Minibinder edits against a pyridoxamine 5'-phosphate oxidase N-terminal domain-containing protein

A phenylalanine on one of the target's helices was the most distinctive residue of the site, an aromatic ring among valines, alanines and prolines, with lysines nearby. The target was a pyridoxamine 5'-phosphate oxidase N-terminal domain-containing protein from the Microgenomates group, and the binder was a helical protein of 70 residues. All structures and binding outcomes described here were computed, and none came from an experiment.

Target sequence: MDLKKLIKDYLKETNLMQIATAKGNKPWIASVWFAYDSAFNLYFISRFNRRHSLEIAKNPHVAGAIVKPHKTLGDKTRGLQFEGECHEVKGVELVKAFAIFAKRFPTVTKFILSPKDIVEGVTDHHFYKVVPSQIVLFDEVNFPDQSRRELNL

Starting binder sequence: QEEKEKIEEELFRLIMALFKTDPGSEEHAAKAKAVYEFMSKRNPDFKSKKVDDTDELIELIDEFVEELEK

The two are predicted to dock like this:
């Protein structure tokens, strides 16, 4: 089994992630809709004045988790955890971030953004990119005996 | 600088129009072609590239944006 393929398959099956931020030693967590690219970067949109956005602006170190619901304790589970750095997307990279996000979530074009608002930076909704340094796959379905697999990036 | 912003704005507009359509529809295919043609008109190196699906188009957009940065 190719670990990168299994991680990519799980990212494809999921649409919300929990992203952890910190102010000093005090952690915070937020749920965000996410998209991803072939290099496992994660993209999300948030208002710039949310607590997690403000914490990212001062401390780019983040962690997170992506876990689908399970019916009951004892089910074979799959899930992702990650750590990395998160930065607000600015400049020309906004075109790429928008395309990646809009591919997953076409409704973003109806509710959030005009091209002019994106270019001029007049919207409250900003793009963020997580560049992971490590992704951990927990996969009891494909690896029942040793379910924890690490991808270092 | 001002020309680069105009290119970015038009590319955003084309990408928005693309993702308002249903994947697999003829309209979606036509708008994907419009994005491709916009980029290839401005960088002839893209004219030889095949774009069979949306993931390939997004990779091409990434390359185009990187070249625009230079």
């Amino acid at each position: 089994m190719d670990l990168k393929k299994l991680i990519k398959d799980y990212l494809k099956e999921t649409n919300l992630m929990q992203i952890a931020t910190a102010k000093g030693n005090k952690p915070w967590i937020a749920s965000v809709w996410f998209a991803y690219d072939s290099a496992f970067n994660l993209y999300f949109i948030s208002r710039f004045n949310r607590r997690h956005s403000l914490e990212i602006a001062k401390n780019p170190h983040v962690a997170g988790a992506i876990v689908k619901p399970h019916k009951t304790l004892g089910d074979k589970t799959r899930g992702l955890q990650f750590e990395g750095e998160c930065h607000e997307v600015k400049g020309v990279e906004l075109v790429k971030a928008f395309a990646i996000f809009a591919k997953r979530f076409p409704t973003v074009t109806k509710f959030i953004l005009s091209p002019k608002d994106i270019v001029e930076g007049v919207t409250d909704h900003h793009f963020y990119k997580v560049v992971p340094s490590q992704i951990v796959l927990f996969d009891e379905v494909n690896f029942p005996d040793q379910s924890r697999r690490e991808l270092n990036l | 600088q001002e020309e680069k912003e105009k290119i970015e704005e038009e590319l955003f507009r084309l990408i928005m129009a693309l993702f308002k359509t249903d994947p697999g529809s003829e309209e979606h295919a036509a708008k994907a072609k419009a994005v491709y043609e916009f980029m290839s008109k401005r960088n002839p190196d893209f004219k030889s590239k095949k774009v069979d699906d949306t993931d390939e188009l997004i990779e091409l957009i990434d390359e185009f944006v990187e070249e625009l940065e230079k």

That phenylalanine was F98. Binder helix 1 ran across it, with F12, I15 and M16 against the ring, E8 on the target's V92 and V95, and F19 on its A102 and K103. From binder helix 3, I58 and V65 added nonpolar packing, while D55 and D62 formed salt bridges with target K103 and K96. Below, residues numbered up to 70 belong to the binder and those above 90 to the target. Each mutant was built on the best design so far, called the template, and compared with it.

The first mutant combined M16A, F19I and E69G and was predicted to bind about as well as the template. M16 had reached target F98, T109 and P115, whereas alanine touched only F98, and nearby F12 picked up target L113 and S114. I19 kept A102 but traded K103 for P106, and glycine at 69 all but lost V92. Gains and losses may have cancelled, and the starting design remained the template.

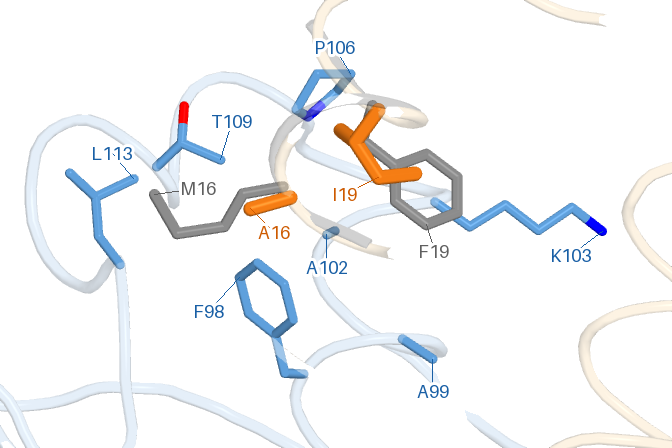
F19I and M16A near target F98, A102, K103 and P106, with old side chains in gray, new ones in orange and target residues in blue. The close-ups each come from a single predicted structure, whose polar contacts are dashed; the text counts only contacts that most of the models share.

E8Q, M16I and I61V together also left predicted binding essentially unchanged. Q8 kept its packing on V92 and V95 and added a hydrogen bond to the backbone of G91. I16 held F98 and T109 while exchanging P115 for L113, and position 61 stayed at the fringe of the interface. F12 gained I112 and S114 but left L94. The new hydrogen bond brought no net benefit in this combination, and the edits were dropped.

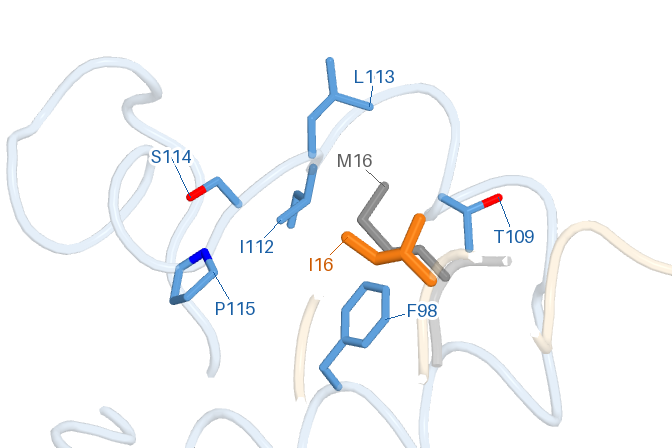
M16I with target F98, T109, L113 and P115.

A mutant carrying E9A, L11I and F19L was predicted to bind worse. In the template, E9 had rested on P115, L11 on V95 and F19 on A102 and K103. The mutant could not be placed reliably on the target, so its contacts offered no explanation. Shrinking or reshaping side chains along much of helix 1 may have spoiled the fit.

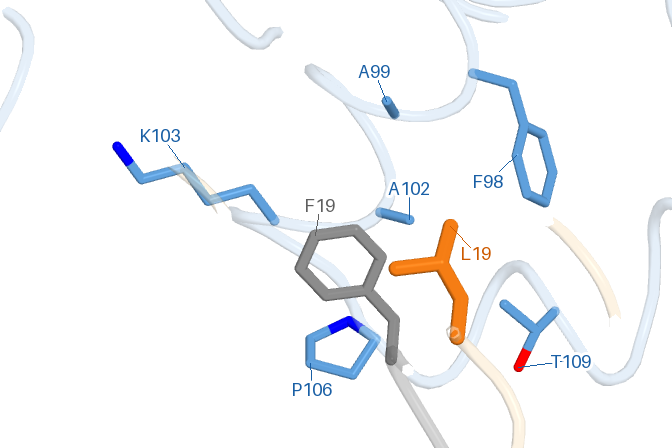
F19L with target A102, K103 and P106.

I15V with F19V was likewise predicted to bind worse, again without a dependable model of the complex. I15 had covered F98 and A99, one helical turn from F19. Valine is smaller than either residue and favors helices only weakly, so the pair plausibly cost both nonpolar surface and helix stability. The template stayed as it was.

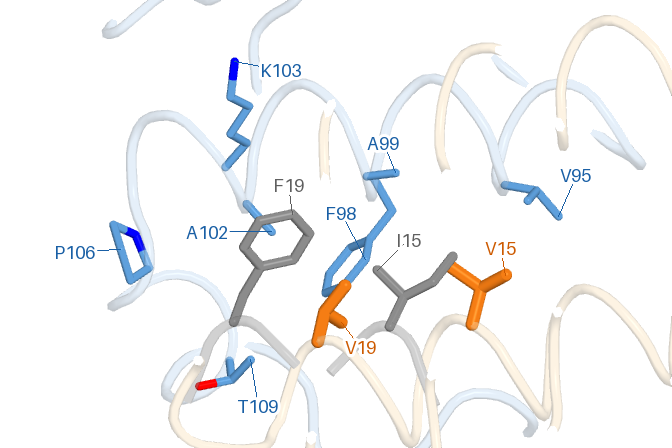
F19V and I15V with target F98, A99, A102 and K103.

The next mutant, E9I with M16A, was predicted to bind far better. Glutamate at 9 had touched P115, while isoleucine lay against both P115 and K116, a sensible match for a proline ring and the hydrocarbon stem of a lysine. A16 again kept only F98, and F12 gained I112, L113 and S114, perhaps using room left by the methionine. M16A had already appeared without a net gain, but alongside other edits that could have masked one, so neither edit could take sole credit. Both were carried into the new template.

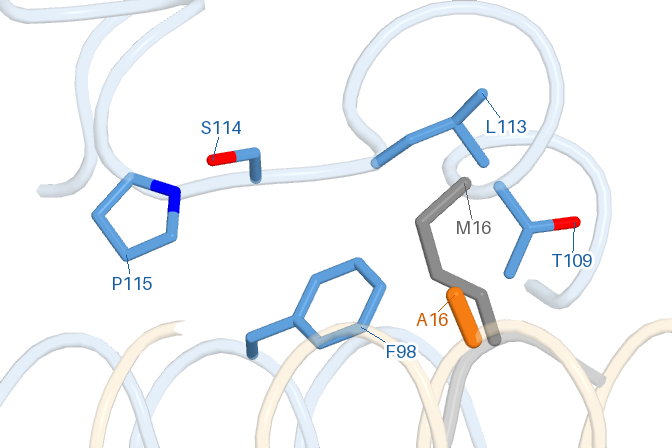
M16A with target F98, T109, L113, S114 and P115.

With A16Y and I61F, the design was predicted to bind far worse. Tyrosine reached beyond F98 to T109, I112 and P115 and hydrogen bonded to the backbone of T109 and I112. F61 packed on V95 and K96, where isoleucine had only grazed V95 and A99. However, I9 moved from P115 and K116 to V119, and E8 lost V95. The larger rings may have pushed helix 1 out of its seat, an example of new contacts accompanying a poorer prediction. Neither edit was kept.

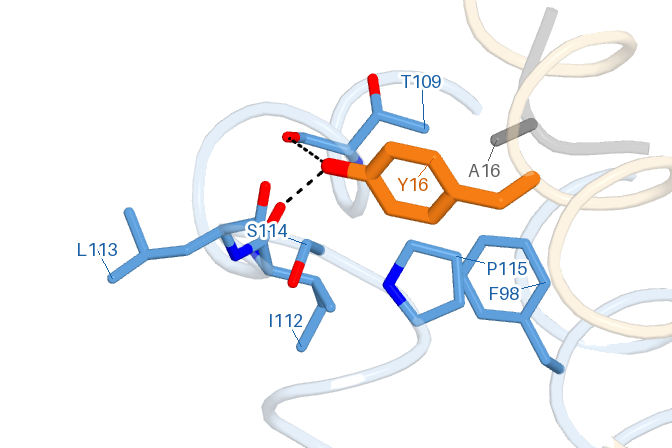
A16Y with target F98, T109, I112 and P115.

E8D and I15L, both conservative on paper, gave a mutant predicted to bind far worse. E8 had spanned V92, V95 and P115, but the shorter aspartate reached only V95. L15 touched F98 and A99 just as isoleucine had. Lost reach at 8, with a carboxylate held closer to the helix against a nonpolar surface, was one possible cause, and a poorer shape match at 15 was another. The pair was discarded.

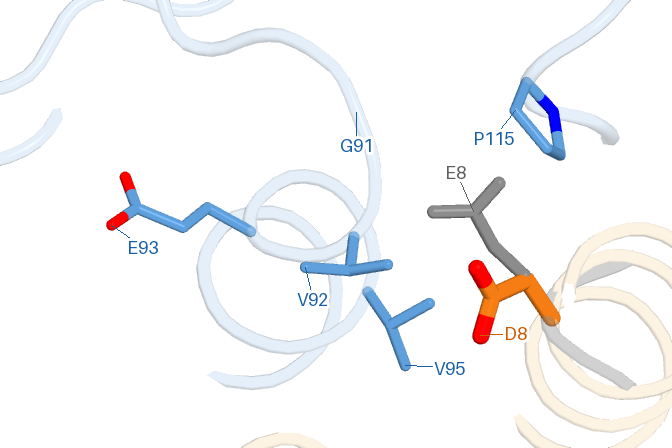
E8D with target V92, V95 and P115.

Pairing I15V with D62E also produced a design predicted to bind far worse. V15 still met F98 and A99, though with one carbon fewer. E62 still lay against K96 but no longer formed the salt bridge, so keeping the charge did not preserve the pairing. Elsewhere I9 lost P115 and E8 gained G91. Thinner packing, the broken salt bridge or both could have been responsible, and the template was retained.

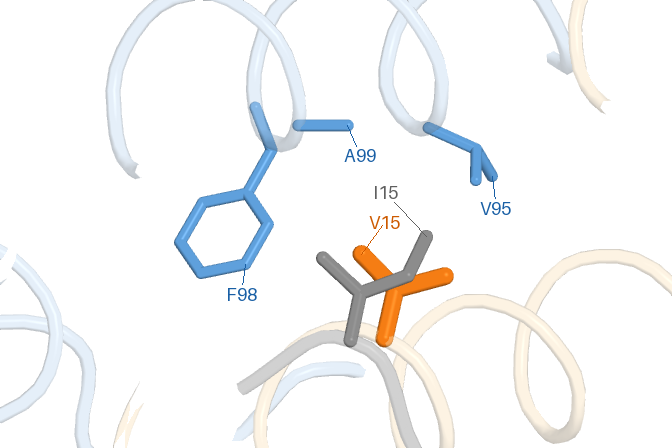
I15V with target V95, F98 and A99.

The mutant with K4Q, E8M and F12I was predicted to bind better. Q4 settled on V92, where K4 had had no lasting contact in the template. M8 gave up P115 but spread over G91, V92, V95 and V119, replacing a charge with a flexible nonpolar chain suited to these valines. I12 kept V95, F98 and P115 and exchanged I112, L113 and S114 for I118. Binder E5 and I9 also reached V119, and R13 reached P115. This suggested that helix 1 sat more snugly against the target's P115 to V119 stretch, although the edits were not separated. All three entered the template.

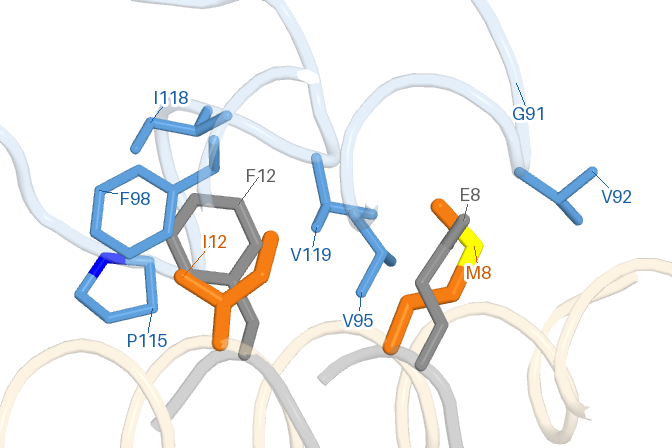
F12I and E8M with target V92, V95, F98, P115, I118 and V119.

R13Q, F19I and T21S made a mutant that was predicted to bind far worse. Q13 kept P115, and loop position 21 had no stable contact with either side chain. F19 had covered A99, A102 and K103, whereas I19 lay on A102, P106 and T109, and the hydrogen bond from binder T54 to K103 disappeared. The ring may have helped hold that lysine in place for helix 3. The contacts did not explain why the drop was so large, and the edits were rejected.

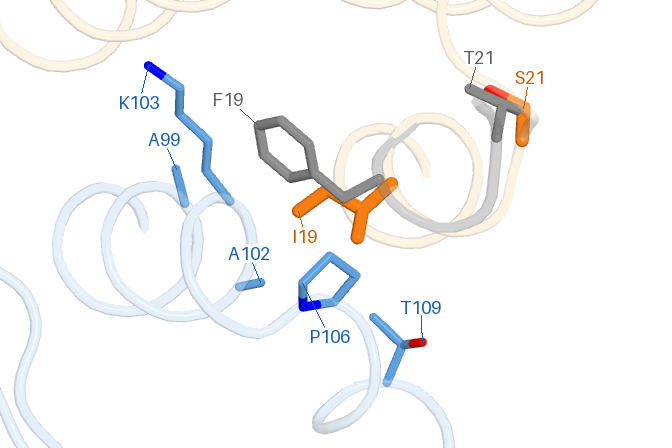
F19I and T21S with target A99, A102, K103, P106 and T109.

For L18V, K41E and K70Q, predicted binding was about level with the template. None of these positions, in helix 1, helix 2 and the tail respectively, touched the target consistently before or after. M8 gained L94, A16 gained T109 and F19 lost A99. Even a charge reversal seemed tolerable away from the interface, but the template did not change.

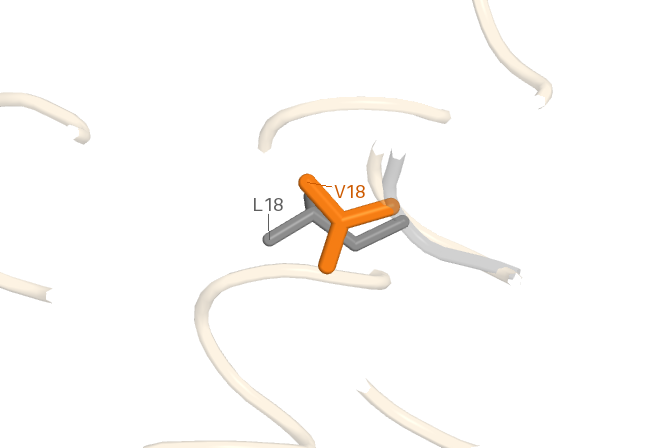
L18V, with no target residue close enough to be drawn.

A mutant with F19I, K31R and T54V was predicted to bind worse. I19 touched A102, K103, P106 and T109 but left A99. Valine, similar to threonine in shape but without its hydroxyl, still packed on K103 from position 54 and could not hydrogen bond to it. Position 31 stayed off the interface. The loss of the ring or of the hydroxyl was the likely cost, and the edits were set aside.

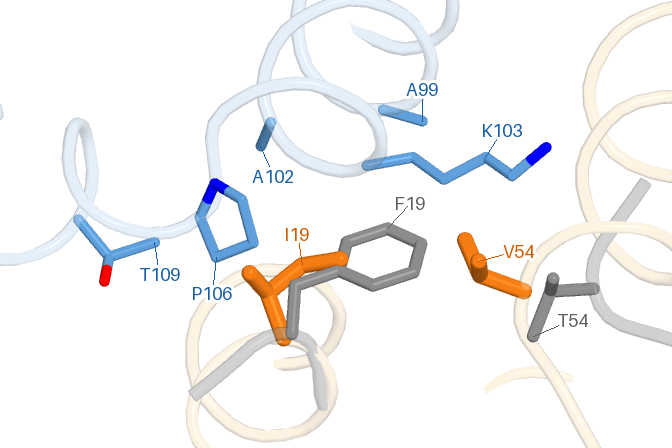
F19I and T54V with target A99, A102, K103, P106 and T109.

E5W, I9E and F19Y were together predicted to bind worse. W5 packed on V119 and E120 and removed a like-charge pairing between binder E5 and target E120. Restoring glutamate at 9 kept P115 and K116 but lost V119. Y19 lost A99, and the hydrogen bond from T54 to K103 vanished even though position 19 remained aromatic. Any benefit at 5 was apparently outweighed, and the template stood.

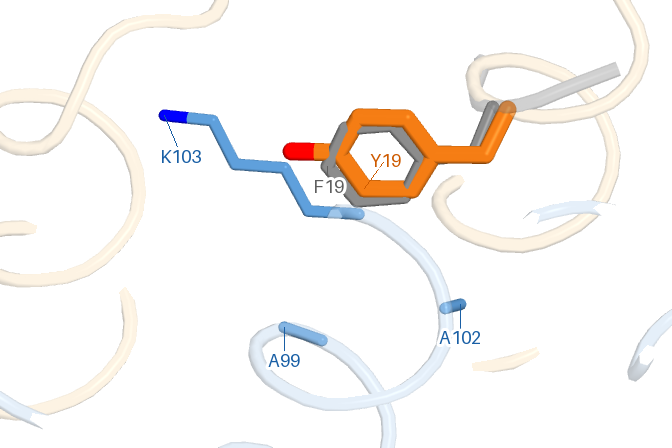
F19Y with target A99, A102 and K103.

The I9V and F19L mutant was predicted to bind worse as well. V9 kept the same partners as isoleucine, P115, K116 and V119, although R13 came off P115. L19 retained A102 and K103 but missed A99, and T54 again lost its hydrogen bond. Being nonpolar was apparently not enough at one or both positions, and neither edit was adopted.

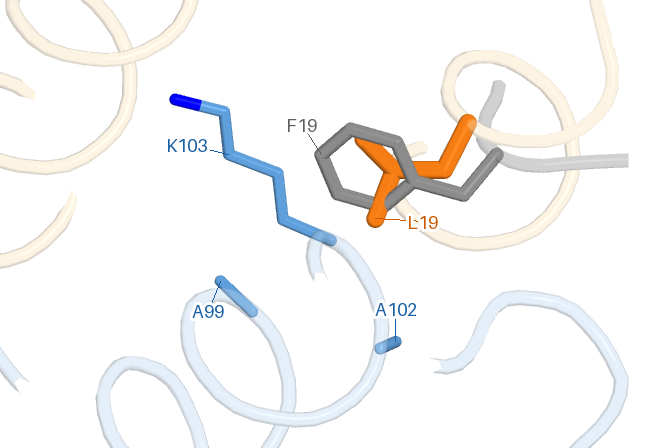
F19L with target A99, A102 and K103.

F19I and T54V, this time without K31R, were again predicted to bind worse, which suggested that the edit at 31 had mattered little. I19 once more left A99 and extended to P106 and T109, and V54 packed on K103 without a hydrogen bond. Helix 3 also appeared to shift, as I58 lost A99 and K103 while I61 gained K96 and L68 gained V92. The template was kept.

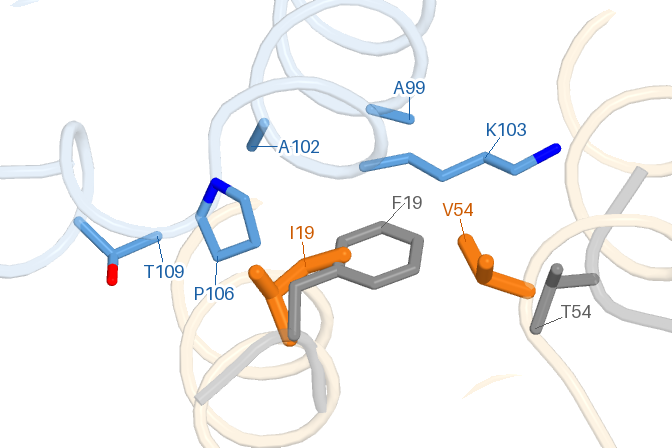
F19I and T54V with target A99, A102, K103, P106 and T109.

Combining R13Q, F19I and E69G gave a mutant predicted to bind worse. Q13 stayed on P115, I19 touched only A102 and P106, and G69 scarcely reached V92, which L68 now contacted. The T54 hydrogen bond was lost, as it had been in every mutant of this template that replaced F19. That pattern pointed to position 19, though it was never edited alone and F19I had been part of a neutral combination on the starting design. These edits were not carried forward.

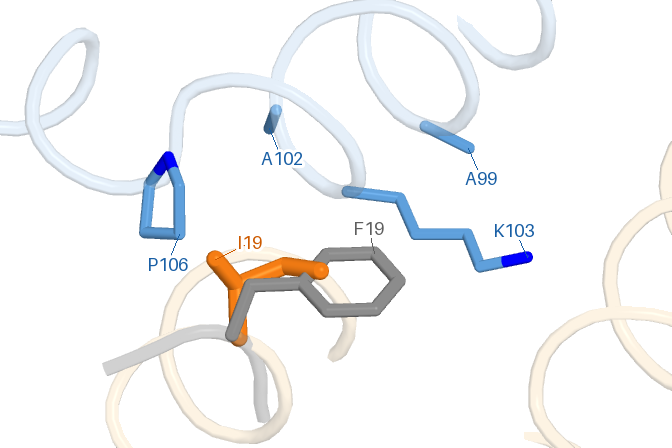
F19I with target A99, A102, K103 and P106.

The best design overall carried K4Q, E8M, E9I, F12I and M16A, all in helix 1. It had a confidently modelled interface and was predicted to bind far better than the starting design.

Final binder sequence: QEEQEKIMIELIRLIAALFKTDPGSEEHAAKAKAVYEFMSKRNPDFKSKKVDDTDELIELIDEFVEELEK

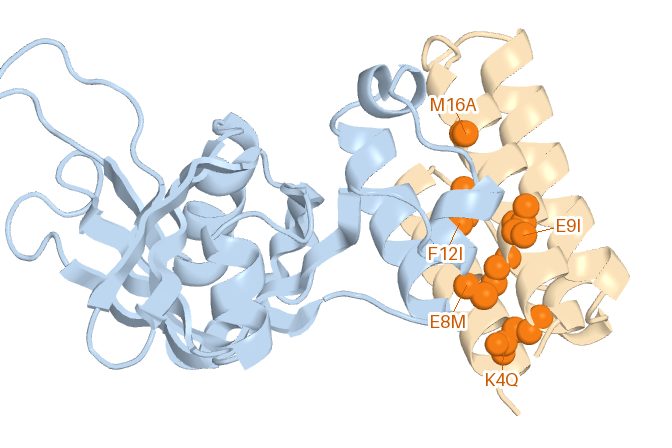
The final complex, with the target in pale blue, the binder in pale orange and the side chains that differ from the start as orange spheres.

Although edits were always tried in groups, the predictions favored a continuous nonpolar face on binder helix 1. Methionine at 8 covered target V92, V95 and V119, and isoleucine at 9 covered P115, K116 and V119. Around F98, they favored isoleucine at 12 and 15 with a small alanine at 16. At the target's lysines, they favored keeping the original partners: F19, T54, D55 and I58 at K103, and D62 at K96. The edits to avoid, judging by the combinations predicted to bind worse, were aspartate at 8, a return to glutamate at 9, valine or leucine at 15, large rings at 16 and 61 together, replacement of F19, and changes at 54 or 62 that broke a polar bond to a lysine.